# Notebook: a nanobody against a Rieske domain-containing protein

The surface in play is a mixed one. On one side the target offers a patch built from Pro65, His67, Gly68 and Trp69, with little charge and plenty of ring surface. Around it runs a strongly acidic stretch: Glu56, Asp72, Glu79, Glu80 and Asp81, with Pro82 at its edge. The target is a Rieske domain-containing protein from Sphingomonadales, a member of a family known for holding an iron-sulfur cluster. The binder is a nanobody, a single antibody domain that reaches its target mainly through three loops, CDR1 to CDR3.

Everything reported here, shapes and effects alike, is computed from predicted structures and judged at the binding interface; nothing has been measured.

Target sequence: MLQSKEKVGTLSQLVENGPLKAKVADTRILVFMADGVPVATQARCPHAQGPLHQGEICGAVLTCPWHGWSFDLVTGECEEDPDLTIERYTVTLDGDDIYVSV

Starting nanobody sequence: QVQLQESGGGLVQAGGSLRLSCAAAGRIDDSWKMGWFRQAPGKEREFVGTMRWSGGTTYYADSVKGRFIISRDNAKNTVYLQMNSLKPEDTAVYYCAARDRRIRTGRAYPYWGQGTQVTVSS

Modelled complex:
Amino acid sequence: MLQSKEKVGTLSQLVENGPLKAKVADTRILVFMADGVPVATQARCPHAQGPLHQGEICGAVLTCPWHGWSFDLVTGECEEDPDLTIERYTVTLDGDDIYVSV
Amino acid sequence: QVQLQESGGGLVQAGGSLRLSCAAAGRIDDSWKMGWFRQAPGKEREFVGTMRWSGGTTYYADSVKGRFIISRDNAKNTVYLQMNSLKPEDTAVYYCAARDRRIRTGRAYPYWGQGTQVTVSS
């Protein structure tokens, strides 16, 4: 399976105006700064499709605004459901540029 | 380590109200998150609502939003679930749960109470 890879923004943009929103191939993604590390995720909450770009991030934990379900972006774990994970995508840095592979 | 005990369950007519309490024994601080869950006969346990200890921010399942209110009393180390406009569909065993958000365990909530029965008659 071939992975699509695209530049989705810069670290400067992420720090100043994050999260970044992008579409890589047919996949909508977001990039958050999670404890100083850029992490790319699915754009909709895996619980009930809430808009994660409106979510709150604290450290590495992303909270969906609809039902408050929280996801550890380092591990993908959901705080509310051990069987649910948030999808994350490979992030590659080239200088200040951020690339995401889906 | 935290121990949780629910109370306040019982039988109530549709349209009525009940307040559940969840008393915690042990240290709960700003890194903690409290949850309410319920399980009806023959169904899987479902999320009811959650509250961050820091700031008291609350979230609710769609089925209870606007009817249920989570609150706390820090002096008593207790979390409450105020249930208003109760429906027969709210009949379930209600559980209080807690986690320390600093601990990454692969389990959602490691601490649970024993449950309290709520029965809503039509």
């Amino acid at each position: 399976m071939l992975q699509s890879k695209e530049k989705v923004g810069t670290l400067s943009q992420l720090v100043e105006n994050g999260p970044l929103k992008a579409k890589v191939a047919d996949t909508r993604i977001l990039v958050f700064m999670a404890d100083g590390v850029p992490v790319a995720t699915q754009a909709r909450c895996p619980h009930a499709q809430g808009p994660l770009h409106q979510g709150e991030i604290c450290g590495a934990v992303l909270t969906c605004p609809w039902h408050g379900w929280s996801f550890d972006l380092v591990t993908g774990e959901c705080e509310e459901d051990p069987d649910l994970t948030i999808e994350r995508y490979t992030v590659t840095l080239d200088g200040d540029d951020i690339y995401v592979s889906v | 380590q935290v121990q949780l005990q629910e109370s306040g369950g019982g039988l109530v007519q549709a349209g009525g109200s009940l307040r559940l309490s969840c008393a915690a024994a042990g240290r709960i601080d700003d890194s903690w998150k409290m949850g309410w869950f319920r399980q009806a006969p023959g169904k899987e346990r479902e999320f009811v609502g959650t509250m961050r200890w820091s700031g008291g921010t609350t979230y609710y399942a769609d089925s209870v939003k606007g009817r249920f209110i989570i609150s706390r009393d820090n002096a008593k180390n207790t979390v409450y679930l105020q249930m208003n406009s109760l429906k027969p569909e709210d009949t379930a065993v209600y559980y209080c749960a807690a986690r320390d958000r600093r601990i990454r365990t692969g389990r959602a909530y490691p601490y649970w109470g024993q449950g309290t029965q709520v029965t809503v008659s039509s």

Residues are numbered sequentially along each chain, not by an antibody scheme. In the starting model, the binder's Lys33 (CDR1) hydrogen-bonds to the target's Ser70 and forms salt bridges with Glu79 and Glu80. Arg52 and Tyr59 (CDR2) meet Glu56, Thr63 and the His67 patch. Arg99, Arg101 and Arg104 (CDR3) face the acids, while the framework residues Phe47 and Asp62 touch Trp69 and Glu80, and His67, respectively. Each step below is compared with the running best, which at first is this starting design.

## Step 1: R107K, A108H, Y109F

All three mutations fall in CDR3. Arg107 has no lasting contact with the target. Ala108 rests against the target's Glu80 and Asp81, and Tyr109 against Glu80.

The triple variant shows improved predicted binding to the target, and all three mutations are carried forward. Lys107 still makes no steady contact. His108 now lies against Glu79 and Pro82, Phe109 only grazes Glu79 and Glu80, and the binder's Arg101 loses its salt bridge with Glu79. The larger His108 side chain may help by covering more surface than alanine could, but the three changes cannot be separated.

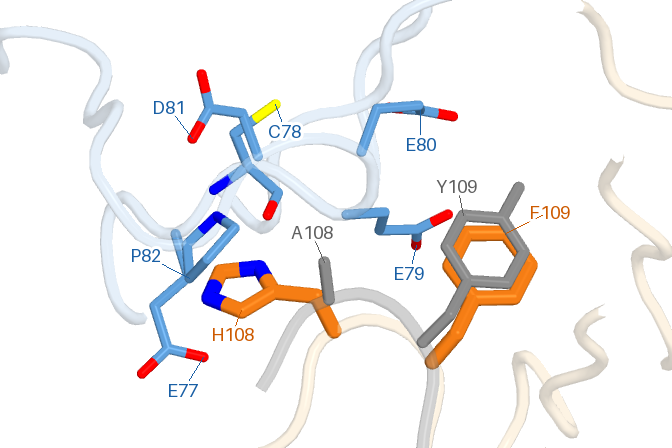
A108H and Y109F, with the old side chains in gray, the new ones in orange and the target's Glu77 to Pro82 in blue. Only one of the repeated predictions is pictured each time, with dashes for its possible hydrogen bonds; a bond that most other predictions lack is treated as absent in the text.

## Step 2: Y59M, H108W

Tyr59, in CDR2, packs against the target's His67 and Gly68. His108, in CDR3, covers Glu79 and Pro82. One mutation swaps an aromatic ring for a flexible chain; the other installs a much bulkier ring.

The pair is predicted to be strongly unfavorable for binding, and the running best stays as it is. The model finds no dependable placement for the variant, so no new contacts can be read. Loss of the ring at 59 and excess bulk at 108 are both plausible causes, and this step cannot tell them apart.

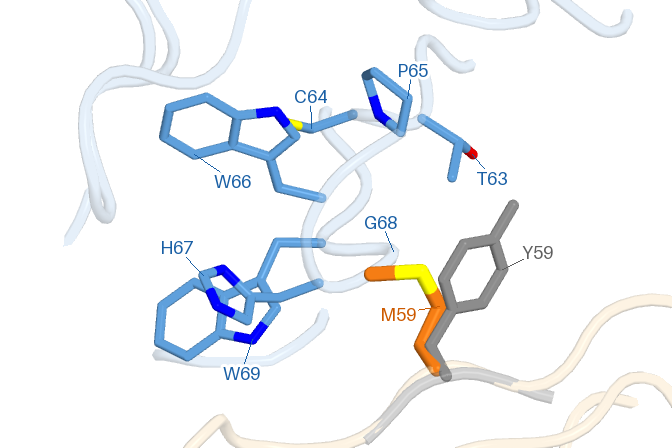
Y59M, laid onto the earlier design's pose, beside the target's Thr63 to Trp69.

## Step 3: K33N, T50F

Lys33 holds the target's Ser70 by a hydrogen bond and Glu79 and Glu80 by salt bridges. Thr50, in CDR2, makes only slight contact with Glu80. The mutations remove a positive charge and add a large ring.

For this variant, predicted affinity relative to the running best falls steeply, and neither mutation is kept. The modelled complex has no trustworthy arrangement. Asparagine is neutral and cannot replace lysine's salt bridges, which probably contributes, though the phenylalanine may share the blame.

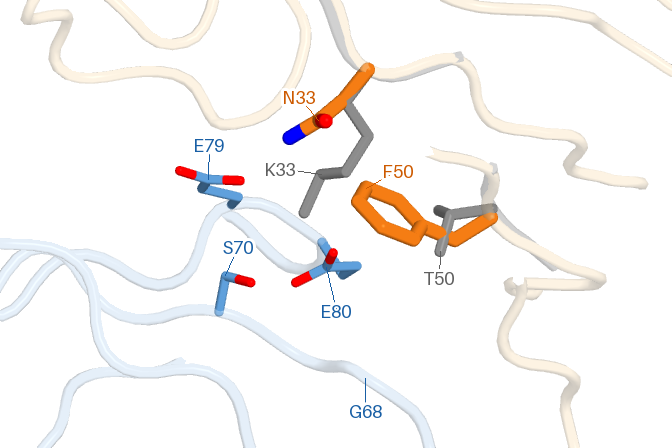
K33N and T50F, laid onto the earlier design's pose, near the target's Gly68, Ser70, Glu79 and Glu80.

## Step 4: T57I

Thr57 sits in CDR2 and has no steady contact with the target. The mutation trades a small polar side chain for a greasier, larger one.

Set against the running best, the variant is predicted to be a weaker binder, by a plain but not drastic margin, so Thr57 stays. Ile57 makes no steady contact either. The contacts therefore do not explain the loss.

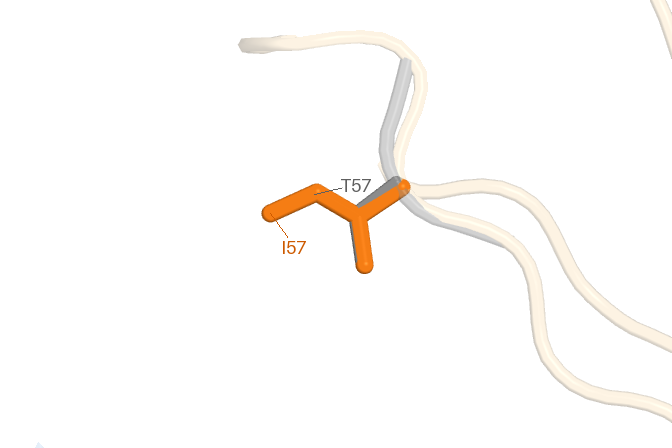
T57I, at a position with no target residue close enough to be drawn.

## Step 5: K33N, R52Y, R104Y

Three positively charged residues change at once. Lys33 makes its bonds to the target's Ser70, Glu79 and Glu80. Arg52, in CDR2, pairs with Glu56 and hydrogen-bonds to Thr63. Arg104, in CDR3, forms salt bridges with Asp35 and Asp72 and lies along Asp72 and Val74.

The triple variant shows severely reduced predicted binding, and the running best is unchanged. No reliable pose emerges. The replacements are all neutral, so the likely problem is that the target's acids lose their partners, but the share owed to each position is unknown.

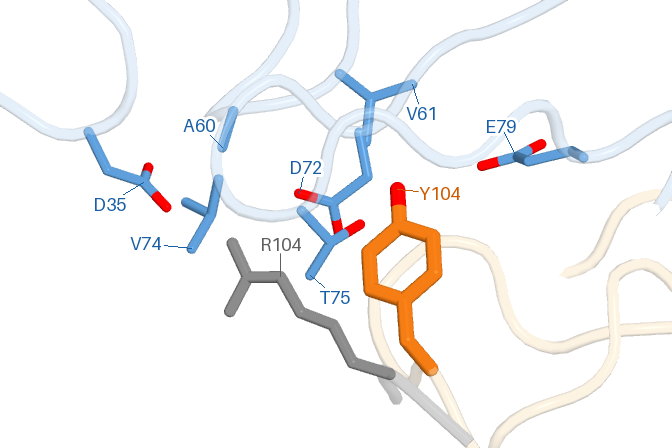
R104Y, laid onto the earlier design's pose, with the target's Asp35, Ala60, Val61, Asp72, Val74, Thr75 and Glu79.

## Step 6: Y59F, R104D

Tyr59 again packs on the target's His67 and Gly68, and Arg104 engages Asp35, Asp72 and Val74. Y59F removes only a hydroxyl group; R104D reverses a charge.

The combination is predicted to be highly unfavorable for binding, and it is set aside. The variant's placement is too uncertain to interpret. An aspartate facing the target's Asp35 and Asp72 would be expected to repel them, which makes R104D a natural suspect, but Y59F is not cleared.

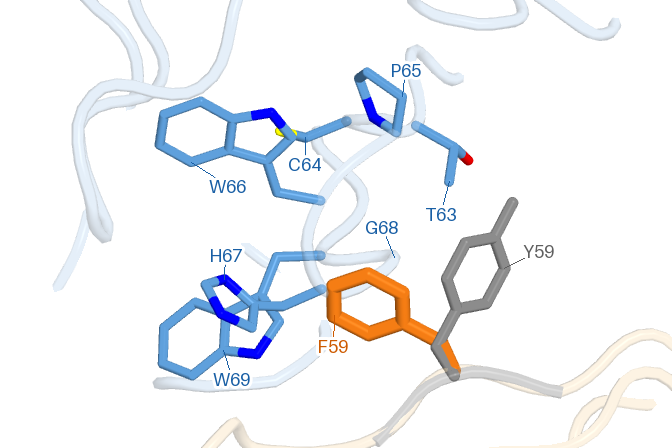
Y59F, laid onto the earlier design's pose, beside the target's Thr63 to Trp69.

## Step 7: R99L, T105S

Both positions are in CDR3. Arg99 packs on the target's Glu79 and also forms a salt bridge with it. Thr105 has no lasting contact.

For the double variant, predicted affinity rises relative to the running best, and both mutations are carried forward. Leu99 still packs on Glu79 but, being uncharged, gives up the salt bridge; Ser105 remains without steady contact. The contacts alone do not account for the gain. They suggest only that the charge at 99 is dispensable here.

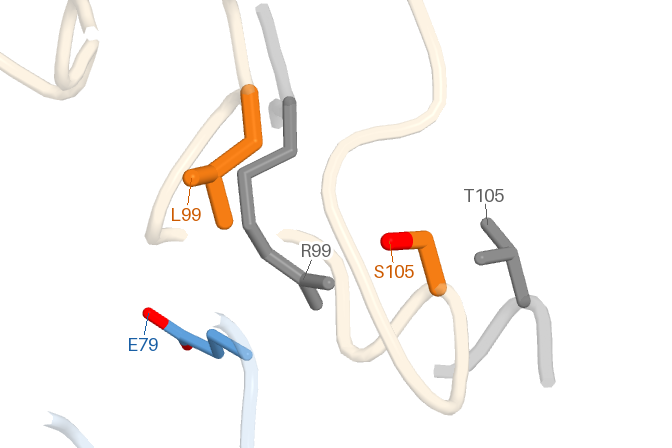
R99L and T105S, with the target's Glu79.

## Step 8: R52Y, H108I

In the running best, Arg52 forms a salt bridge with the target's Glu56, and His108 packs on Pro82. The mutations put a neutral ring at 52 and a branched hydrophobic chain at 108.

The variant is predicted to be a far weaker binder than the running best, which stands. Here the model does show the new contacts: Tyr52 hydrogen-bonds to Thr63 but no longer pairs with Glu56, while Ile108 packs on Glu79 and Pro82. Since packing at 108 persists, the lost charge pairing at 52 is the likelier cause, though not a proven one.

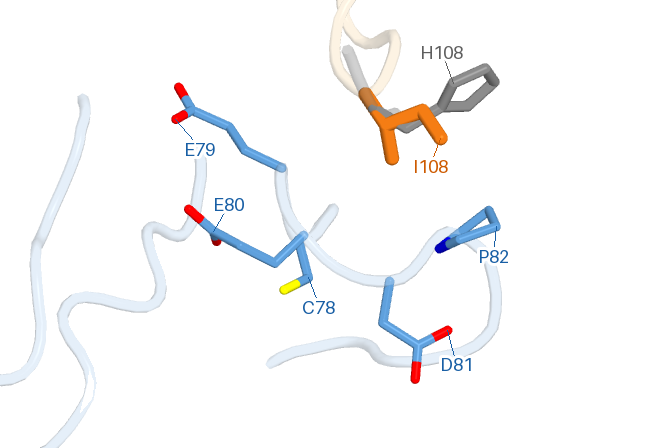
H108I, near the target's Cys78, Glu79, Glu80, Asp81 and Pro82.

## Step 9: Y59Q, R104Y, K107N

Tyr59 covers the target's Pro65, His67 and Gly68. Arg104 pairs with Asp72 and packs on it and Val74. Lys107 lightly brushes Glu77, Cys78 and Glu79.

This triple variant shows much reduced predicted binding, and none of it is kept. The model does not commit to a binding arrangement. Glutamine has no ring to lay on the His67 patch, and tyrosine has no charge to offer Asp72; either loss could matter, and the step does not divide them.

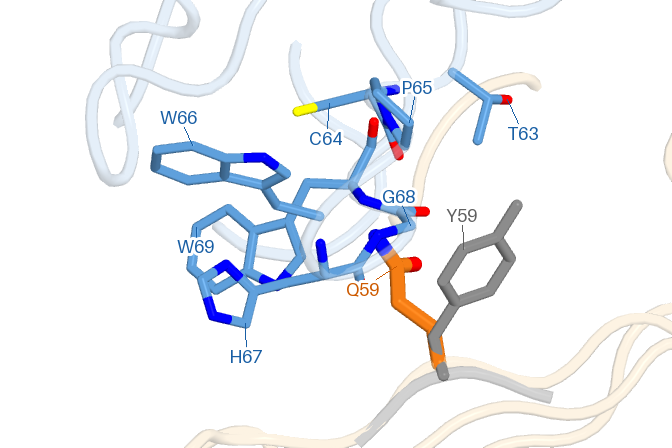
Y59Q, laid onto the earlier design's pose, beside the target's Thr63 to Trp69.

## Step 10: K33R

A single mutation at Lys33, which holds the target's Ser70, Glu79 and Glu80. Arginine keeps the positive charge but is larger.

K33R is predicted to be very unfavorable for binding, so Lys33 remains. The new pose is not well enough defined to show what Arg33 would touch. Because the charge is preserved, the extra size of arginine is the probable difficulty: this spot seems to need lysine's shape as well as its charge.

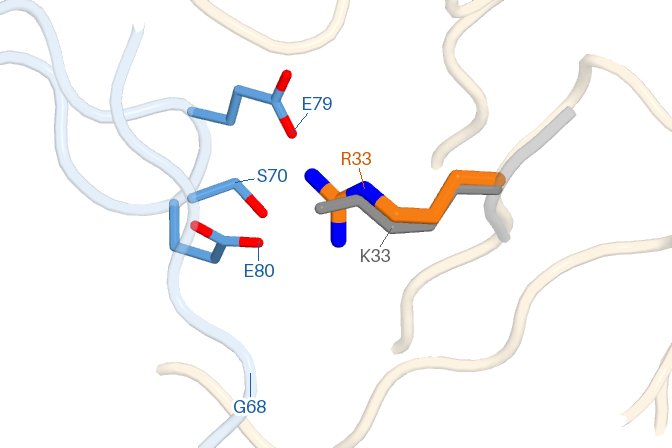
K33R, laid onto the earlier design's pose, near the target's Gly68, Ser70, Glu79 and Glu80.

## Step 11: S54G

Ser54 sits in CDR2 and has no steady contact with the target. Glycine removes its side chain altogether.

Predicted affinity for the target rises relative to the running best, and S54G is carried forward. Gly54 makes no steady contact either, so nothing at the interface explains the gain. A change in the loop's flexibility is possible, but that is a guess.

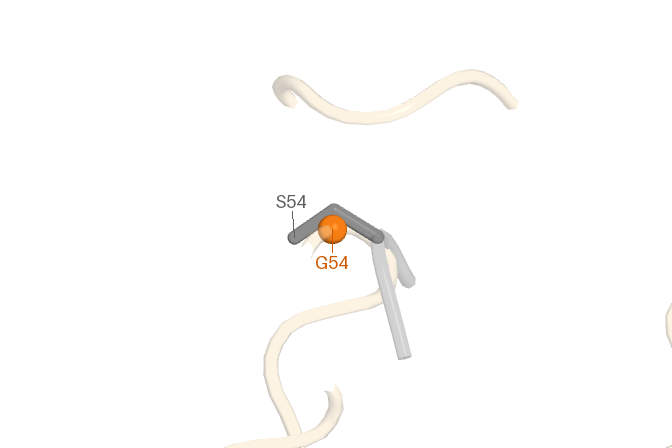
S54G, at a position with no target residue close enough to be drawn.

## Step 12: K33R, T50Q, Y59F

Lys33 bonds with the target's Ser70, Glu79 and Glu80; Thr50 just reaches Glu80; Tyr59 packs on His67 and Gly68. All three mutations are fairly conservative in character.

Against the running best, the variant is predicted to be a far weaker binder, and it is dropped. Its pose is left unresolved. K33R, already damaging alone in step 10, could account for the fall, so little can be learned about T50Q or Y59F.

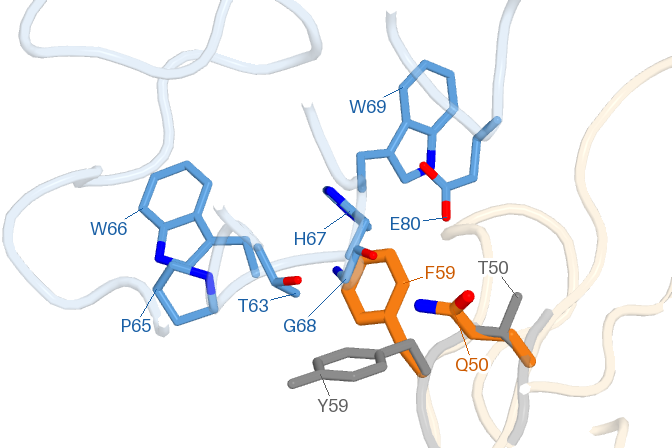
Y59F and T50Q, laid onto the earlier design's pose, with the target's Thr63, Pro65 to Trp69 and Glu80.

## Step 13: Y59R, G106N

Tyr59 packs on the target's His67 and Gly68. Gly106, in CDR3, makes a faint contact with Glu77. The mutations place a long charged chain at 59 and a side chain where glycine had none.

The pair shows heavily reduced predicted binding, and the running best holds. No new contact can be trusted. Arginine lacks the aromatic ring that covers His67, a likely cost, but G106N may contribute too.

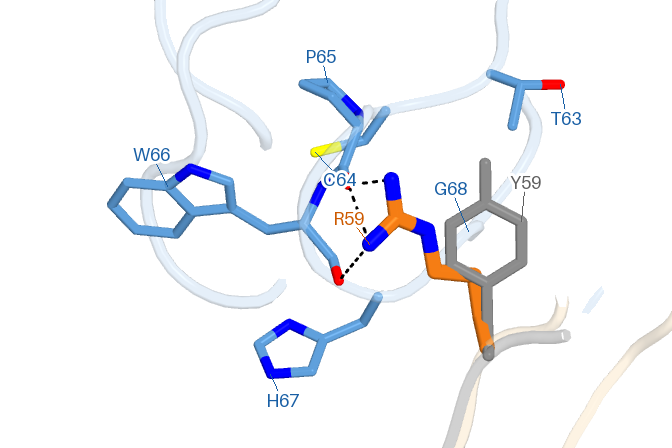
Y59R, near the target's Thr63 to Gly68.

## Step 14: Y59H

This step changes Tyr59 alone, at its place against the target's His67 and Gly68. Histidine keeps an aromatic ring, but a smaller and more polar one.

Y59H is predicted to be strongly unfavorable for binding, and Tyr59 stays. The variant yields no firm pose. With nothing else altered, the loss belongs to this position, and it suggests that an aromatic ring is not sufficient: tyrosine's greater size probably matters.

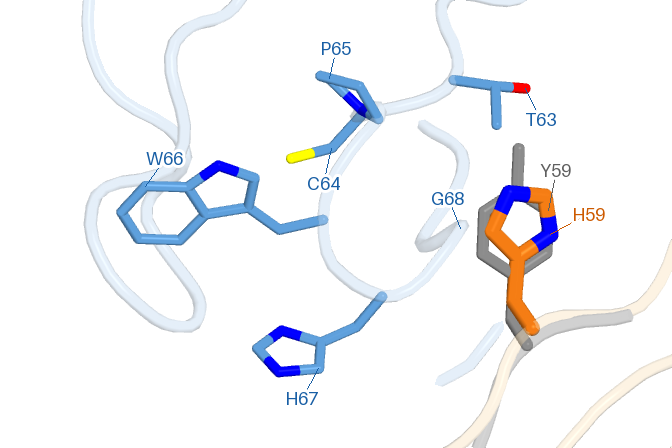
Y59H, near the target's Thr63 to Gly68.

## Step 15: T50F

Thr50 makes a marginal contact with the target's Glu80. Here phenylalanine replaces it with no companion mutation.

For T50F, predicted affinity falls far below that of the running best, and threonine is retained. The complex cannot be modelled with confidence. The slight contact hides a sensitive position, and phenylalanine's bulk is the simplest explanation.

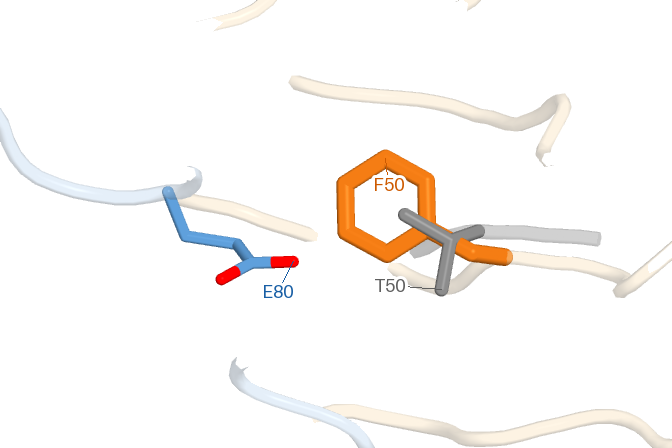
T50F, near the target's Glu80.

## Step 16: K33V, T50E

Lys33 supplies the hydrogen bond to the target's Ser70 and the salt bridges to Glu79 and Glu80, with Thr50 close to Glu80. Valine removes the charge at 33, and glutamate adds a negative one at 50.

The variant is predicted to be a much weaker binder than the running best, and it goes no further. Its contacts remain undetermined. Both changes make the binder less positive beside the target's acids, a plausible reason for the drop.

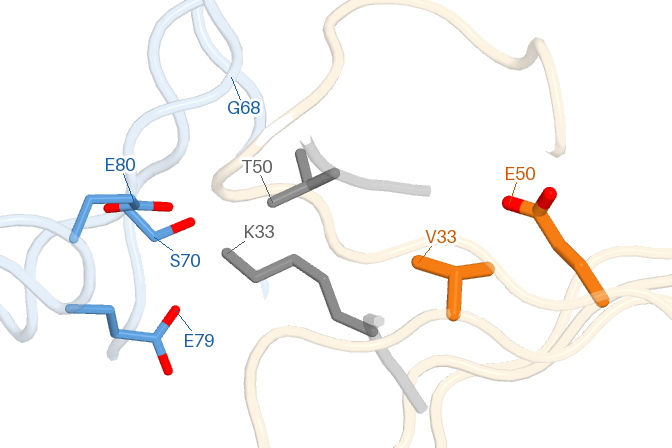
K33V and T50E, near the target's Gly68, Ser70, Glu79 and Glu80.

## Step 17: L99K, R104V, H108A

All three positions lie in CDR3. Leu99 packs on the target's Glu79, Arg104 pairs with Asp72 and lies on Val74, and His108 packs on Glu79 and Pro82.

The triple variant shows sharply reduced predicted binding, and the running best is kept. Lys99 packs on Glu79 and gains a salt bridge with it, and the backbone of the binder's Gly106 hydrogen-bonds to Glu79. However, Val104 has no steady contact and Ala108 barely reaches Glu79. The new bonds evidently do not make up for what is lost, probably including the charge pairing with Asp72.

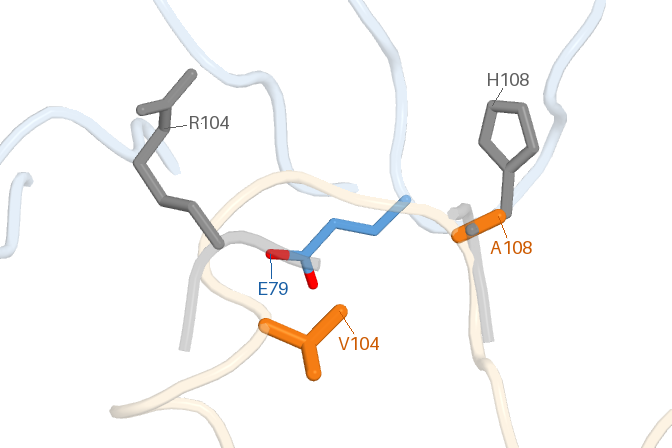
R104V and H108A, with the old binder laid onto the new pose, near the target's Glu79.

## Step 18: K33R

K33R is tried on the current running best, which now includes S54G. Lys33 has the same partners as before: the target's Ser70, Glu79 and Glu80.

The mutation is predicted to be very unfavorable for binding, and lysine stays. The model again offers no secure pose. The result agrees with step 10, and so does the inference that arginine's size is poorly tolerated here.

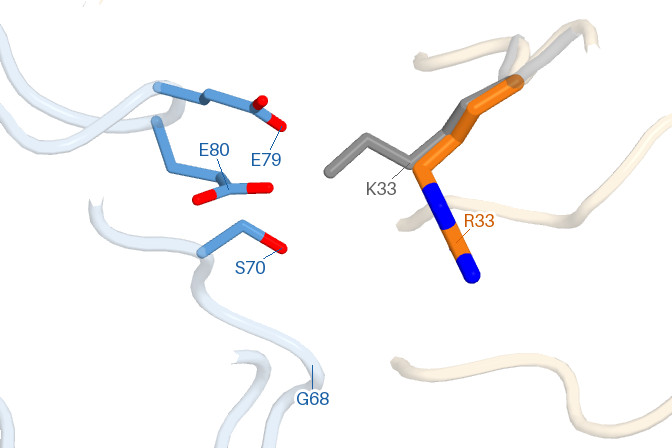
K33R, laid onto the earlier design's pose, near the target's Gly68, Ser70, Glu79 and Glu80.

## Step 19: R101K

Arg101, in CDR3, forms a salt bridge with the target's Glu56. Lysine keeps the charge on a different side chain.

Predicted affinity falls relative to the running best, plainly but not drastically, and Arg101 is retained. Lys101 pairs with Glu79 instead of Glu56. Charge is thus conserved while the partner changes, and pairing with Glu56 may be the more useful of the two.

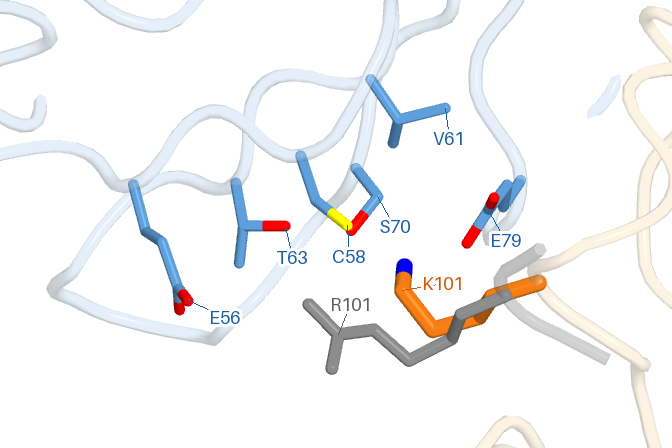
R101K, with the target's Glu56, Cys58, Val61, Thr63, Ser70 and Glu79.

## The final design

The overall best is the design reached at step 11. It carries R107K, A108H, Y109F, R99L, T105S and S54G, and it is predicted to bind far better than the starting nanobody. Confidence in its modelled interface is moderate.

Final nanobody sequence: QVQLQESGGGLVQAGGSLRLSCAAAGRIDDSWKMGWFRQAPGKEREFVGTMRWGGGTTYYADSVKGRFIISRDNAKNTVYLQMNSLKPEDTAVYYCAALDRRIRSGKHFPYWGQGTQVTVSS

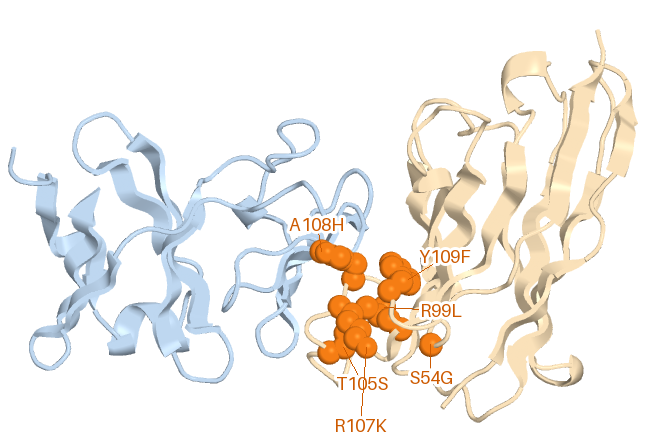
The whole final complex, with the target in pale blue, the binder in pale orange and the side chains that differ from the start as orange spheres.

## What this target wants from a binder

The predictions favor a binder that meets the target's acids with well-placed positive charge and covers the His67 patch with a full-sized aromatic ring. Lys33 is the clearest case. Arginine alone fails there twice, and the neutral replacements fail in company, so both charge and size appear to count. Tyr59 is similar: histidine alone is badly predicted, and every other replacement falls within a losing combination. That includes phenylalanine, which has never been tested by itself.

Arg52 and Arg104 are best left as arginine, facing Glu56 and Asp72. Their replacements all lose, but always alongside other mutations, so this advice is less certain. At 101, arginine is favored over lysine. Position 50 calls for something small, since phenylalanine alone is costly there.

At 99, a leucine packing on Glu79 does well without a charge. At 108, histidine belongs to a winning set, while tryptophan, isoleucine and alanine appear only in losing ones; neither position has been isolated. Away from direct contact, glycine is favored at 54 and isoleucine disfavored at 57, for reasons the contacts do not reveal.

The things to avoid are negative charge facing the acids, loss of the ring at 59, and added bulk at 33 or 50. An extra salt bridge is not automatically a gain: the predictions favor keeping the established contacts over collecting new ones.